Engineer: Which surface does the binder cover on our target, large ribosomal subunit protein eL31 from Parvarchaeum?

The target sequence is MAEQQIITVNMRRGMEKVPPYKKAAAGAKYLRAFIKRHLKATDVKISQDVNNEIFSRGMKNPRPSIRVMCSKDDKKIVTVNLIKQS

The starting minibinder is DSADARLVRRQYNIFQRATKQVLKDNPGASKKRKRRLIRKAAKKLKKIAVSKIPDSNKNKPDIADVLDDVIEILIDTYVQ

Analyst: It covers two helices, a strand and a loop. There the target offers positive charges at Lys22, Lys29 and Arg32, amides at Gln48, Asn51 and Asn52, and hydrophobic surface at Tyr21, Phe55 and Met59. Every structure, gain, loss and neutral result here is computed rather than measured.

Engineer: What happens with Q16R, K31Y and V66E in the binder?

Analyst: Gln16 grazes target Gln48, Lys31 has no steady partner, and Val66 rests on target Tyr21. The mutant is predicted to weaken binding. It has no reliable pose, so contacts cannot explain why.

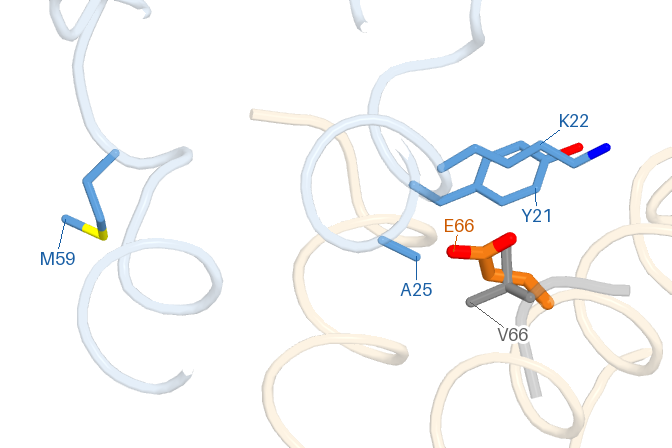
V66E near target Tyr21 and Met59, with the old side chain gray, the new one orange and target residues blue. Dashes in these pictures mark polar contacts in a single prediction; the text follows the consensus of the predictions, so the two can differ.

Engineer: And Q16M, I63L and Q80M?

Analyst: Gln16 and Gln80 brush target Gln48 and Lys45 respectively, while Ile63 makes no lasting contact. Predicted binding is about unchanged. Met16, Leu63 and Met80 meet target Gln48, Met59 and Asp43 respectively, so added packing apparently need not help.

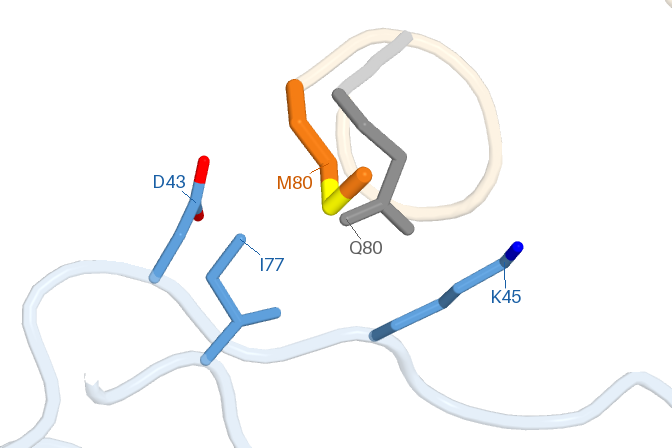
Q80M beside target Asp43, Lys45 and Ile77.

Engineer: What about V8M, Q16E and V66W?

Analyst: Val8 touches target Met59, Gln16 skims target Gln48, and Val66 meets target Tyr21. These edits are predicted to weaken binding, leaving no dependable pose to interpret.

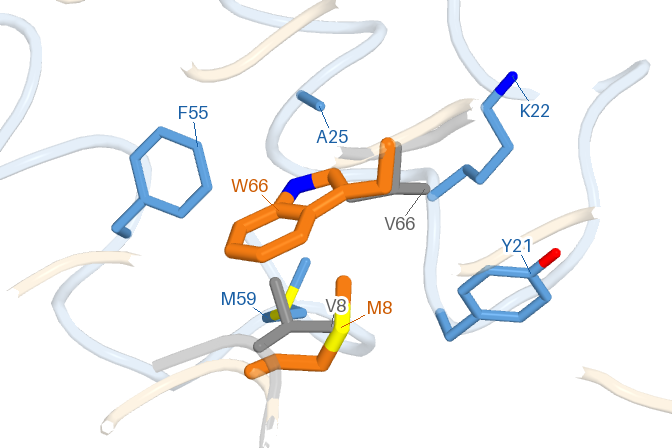
V66W and V8M near target Tyr21, Phe55 and Met59.

Engineer: How do T77K and Y78F fare?

Analyst: Thr77 and Tyr78 hydrogen-bond to target Asn51 and Gln48 respectively. Replacing both is predicted to weaken binding. Two hydroxyls disappear, but the pose is too uncertain to establish a cause.

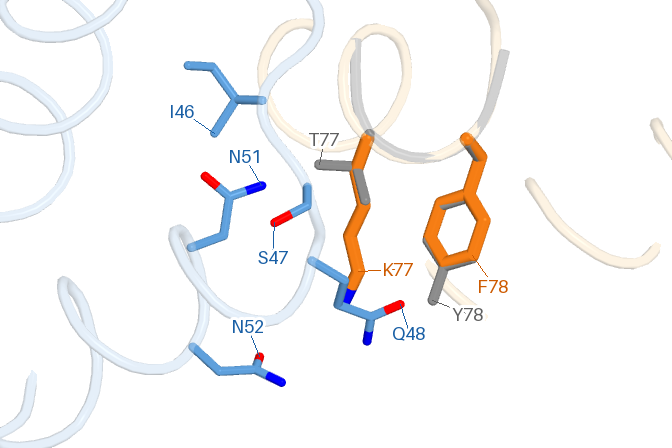
T77K and Y78F near target Ile46, Gln48 and Asn51.

Engineer: D76E alone?

Analyst: Asp76 lies against target Arg32, and lengthening it leaves predicted binding much the same. Glu76 adds a salt bridge and a backbone hydrogen bond with that arginine, perhaps offset by the cost of shedding water.

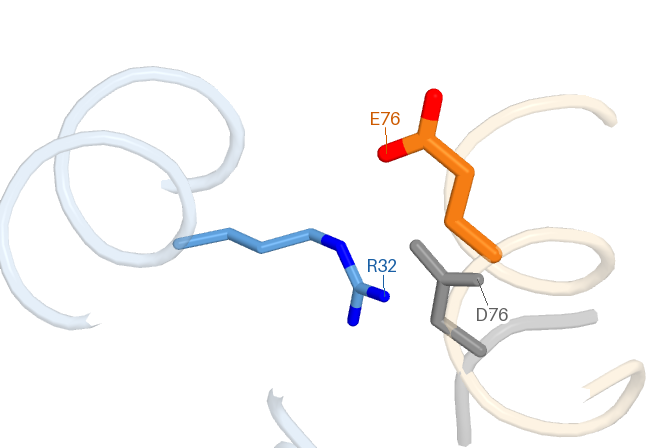
D76E beside target Arg32.

Engineer: And V8Y with T77L?

Analyst: Val8 contacts target Met59, and Thr77 bonds to target Asn51. Binding is predicted to stay about level. The binder shifts, putting Tyr8 on target Asn51 and Phe55, and Leu77 on target Lys45 and Ile46. Binder Tyr12 and Ile73 leave that phenylalanine, suggesting an even trade.

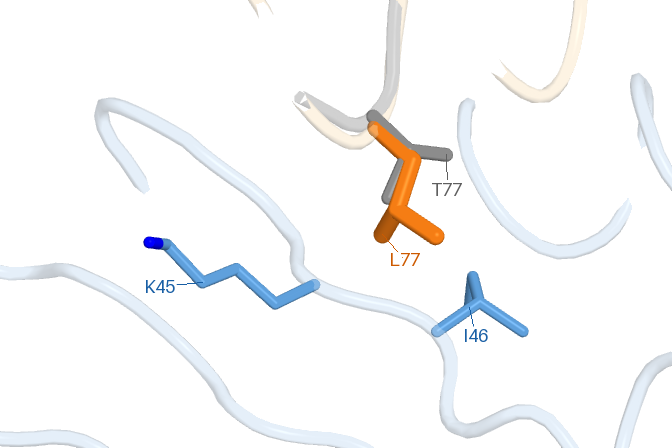
T77L beside target Lys45 and Ile46.

Engineer: What if T77L comes with D62P?

Analyst: Asp62 packs against and hydrogen-bonds to target Tyr21, while Thr77 bonds to target Asn51. This pairing is predicted to weaken binding, and no trustworthy pose emerges. Proline might disturb the binder's third helix, though its effect is not isolated.

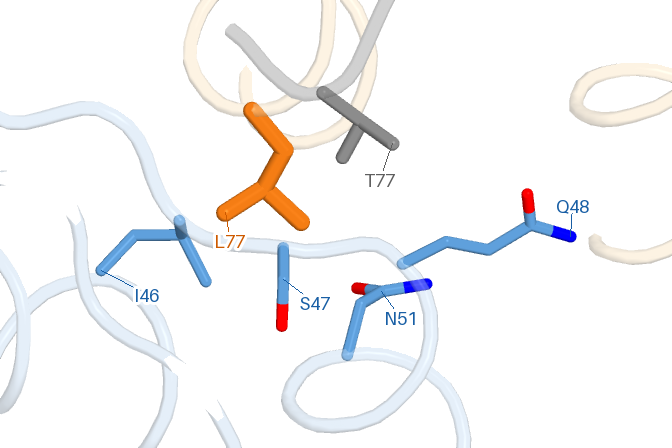
T77L near target Ile46, Gln48 and Asn51.

Engineer: What does Y12L do?

Analyst: Tyr12, on the binder's first helix, leans on target Phe55. The edit is predicted to strengthen binding greatly, and this mutant becomes the working design. Leu12 contacts target Asn51, Asn52 and Phe55, while binder Val8 and Arg9 also reach that ring. The smaller hydrophobic side chain probably lets the helix settle closer.

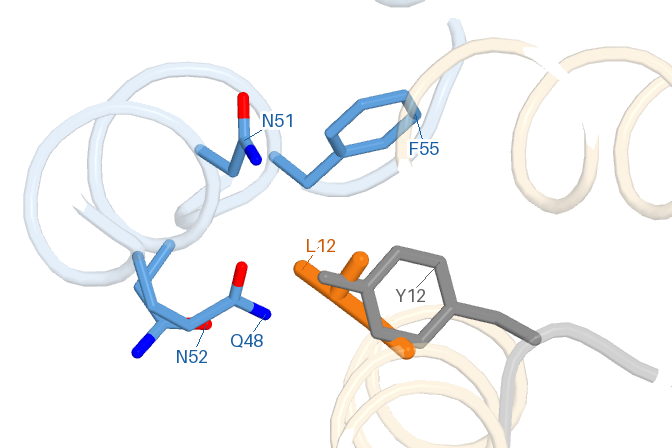
Y12L among target Gln48, Asn51, Asn52 and Phe55.

Engineer: From there, A5F and D65N?

Analyst: Ala5 grazes target Arg57 and Gly58. Asp65 hydrogen-bonds to target Tyr21 and forms a salt bridge with target Lys22. Together the edits are predicted to weaken binding sharply. Phe5 lies along the target loop, while Asn65 keeps only its packing on the tyrosine. Losing the charge pair plausibly contributes.

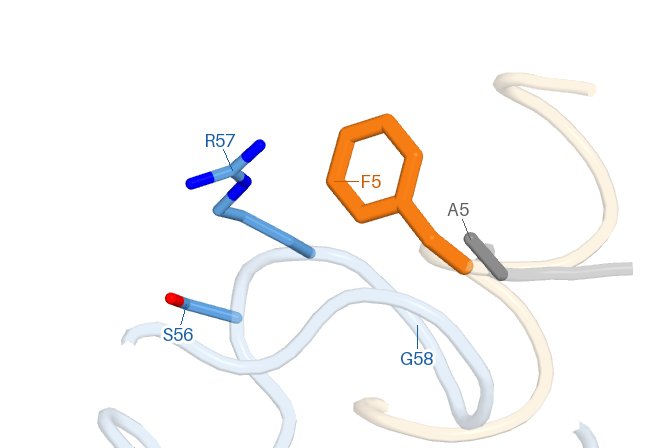
A5F beside target Ser56, Arg57 and Gly58.

Engineer: How about D65W and Q80M?

Analyst: Asp65 holds target Tyr21 and Lys22, while Gln80 now bonds to target Arg32 and touches target Asp43 and Lys45. The mutant is predicted to weaken binding severely. Trp65 and Met80 merely rest against target Lys22 and Asp43 respectively, apparently a poor substitute for polar bonds.

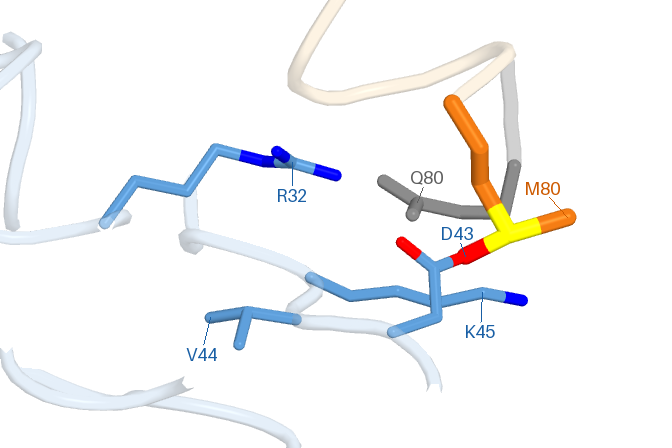
Q80M near target Arg32, Asp43 and Lys45.

Engineer: And D1H, T19S and K20E?

Analyst: None of the old residues touches the target steadily. The trio is predicted to strengthen binding and joins the working design. Of the three, only Glu20 makes a steady contact, hydrogen-bonding to target Gln48, as binder Tyr78 again does. An acid may also suit this positive surface better than lysine, but no edit earns sole credit.

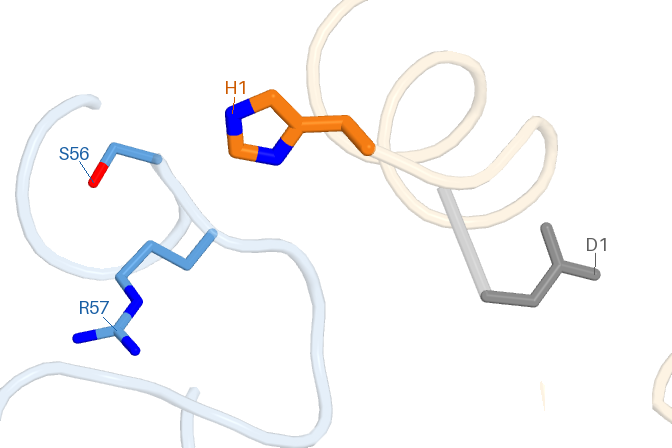
D1H with target Ser56 and Arg57.

Engineer: What about K44R and T77G?

Analyst: Binder Lys44 has no stable target partner, and Thr77 bonds to target Asn51. These edits are predicted to strengthen binding, so both enter the working design. Arg44 stays unengaged, while Gly77 makes a backbone-to-backbone hydrogen bond with target Ile46, and binder Gln80 bonds to the backbone of target Val44. Removing a side chain may let the strand approach, although the edits are not separated.

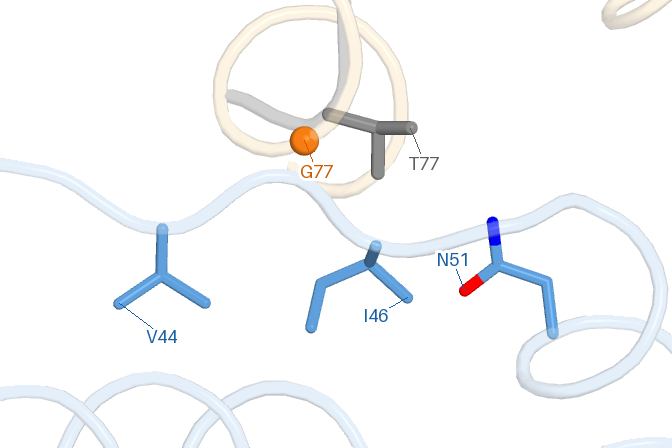
T77G near target Val44, Ile46 and Asn51.

Engineer: D62Y with D65L?

Analyst: Both aspartates touch target Tyr21, with Asp65 also bonding to it and pairing with target Lys22. Replacing them is predicted to weaken binding greatly. Both newcomers pack against the tyrosine, but the hydrogen bond and salt bridge vanish, a likely cost.

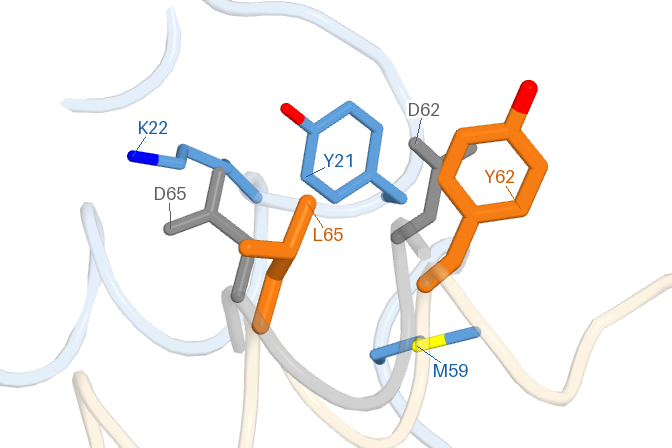
D65L and D62Y near target Tyr21, Lys22 and Met59.

Engineer: What follows from L12M, I63L and I73Y?

Analyst: Leu12 covers target Asn51, Asn52 and Phe55, Ile63 meets target Met59, and Ile73 sits on target Ala25, Ala28 and Lys29. The combination is predicted to weaken binding sharply. Met12 loses target Asn52, Leu63 keeps its partner, and Tyr73 leaves target Ala25 while reaching target Arg32 and Asn51. Its ring may be too large for the alanine patch.

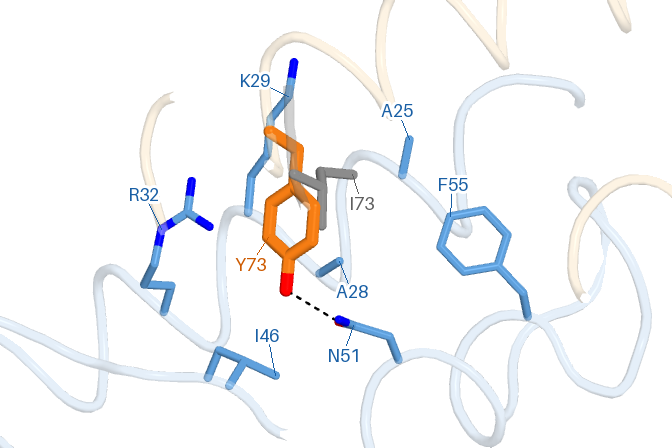
I73Y among target Ala25, Ala28, Arg32 and Asn51.

Engineer: And R9H, D62F and Q80R?

Analyst: Arg9 and Gln80 bond to the target backbone at Ser56 and Val44 respectively, and Asp62 touches target Tyr21. This mutant is predicted to weaken binding heavily. His9 meets target Phe55 and Ser56, Phe62 keeps the tyrosine, and Arg80 touches target Asp43 and Ile77. Both backbone bonds disappear, as does binder Lys31's salt bridge to target Asp43, which may explain the drop.

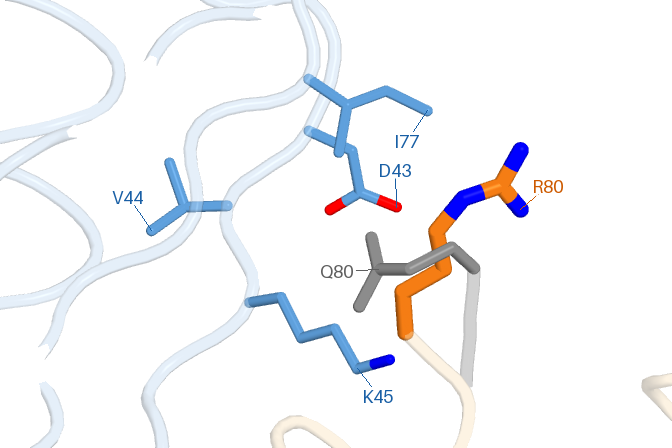
Q80R near target Asp43, Val44, Lys45 and Ile77.

Engineer: What does A5F do by itself?

Analyst: Ala5 only skims target Arg57 and Gly58. Enlarging it is predicted to weaken binding. Phe5 presses on both and on target Ser56, but binder Arg9 and Gln16 lose hydrogen bonds, as though the ring props their helix away.

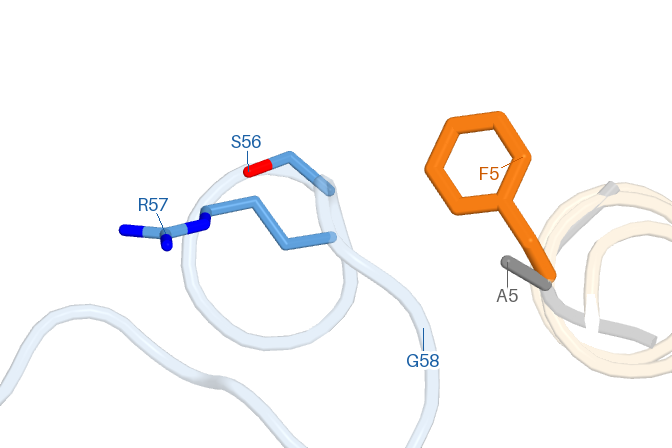
A5F with target Ser56, Arg57 and Gly58.

Engineer: How about N13K, Q16E and V66Q?

Analyst: Asn13 brushes target Asn52, Gln16 now bonds to target Asn51 and Asn52, and Val66 spans target Tyr21 and Met59. The edits are predicted to weaken binding severely. Lys13 finds no steady partner, Glu16 retains only packing on target Gln48, and Gln66 loses the tyrosine. Lost amide bonds and polarity in a hydrophobic spot could both matter.

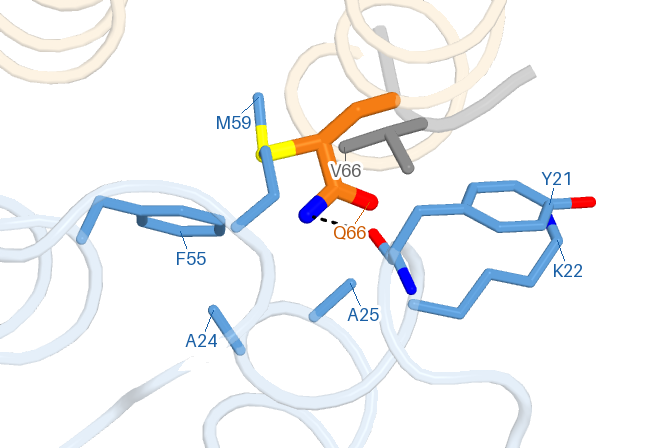
V66Q near target Tyr21, Phe55 and Met59.

Engineer: And D62T?

Analyst: Asp62 rests on target Tyr21. This single edit is predicted to weaken binding greatly. Thr62 keeps that contact, so local packing offers no explanation. Binder Leu12, Gln16 and Glu20 lose contacts elsewhere, hinting that the aspartate helps position the helices.

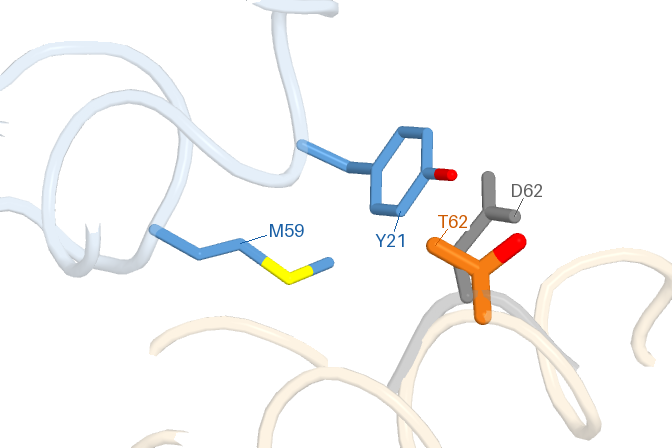
D62T beside target Tyr21 and Met59.

Engineer: Which design comes out best overall?

Analyst: The working design carrying D1H, Y12L, T19S, K20E, K44R and T77G. Together these are predicted to strengthen binding greatly over the start, with a confidently modelled interface.

Its sequence is HSADARLVRRQLNIFQRASEQVLKDNPGASKKRKRRLIRKAAKRLKKIAVSKIPDSNKNKPDIADVLDDVIEILIDGYVQ

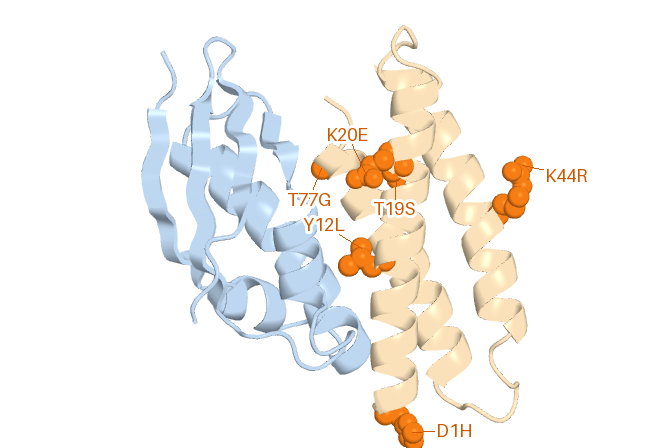
The final complex, with the target pale blue, the binder pale orange and side chains that differ from the start as orange spheres.

Engineer: So what does this target want from a binder?

Analyst: The predictions most clearly favor leucine over tyrosine at binder position 12, against target Phe55. Along the same helix, they favor a small Ala5 and hydrogen bonds from Arg9, Gln16 and Glu20 to the target's loop and amides.

On the binder's third helix, they favor Asp62 beside target Tyr21, an acid at 65 facing target Lys22, compact hydrophobic Val66 and Ile73, and Gly77 against the target strand. Apart from Asp62, those preferences rest on combined edits. Binder Asp69 also pairs with target Lys22 and Lys29 but is never varied. The predictions discourage bulk at binder position 5, replacing Asp62 or Asp65, and trading the polar bonds of Arg9 and Gln16 for packing alone.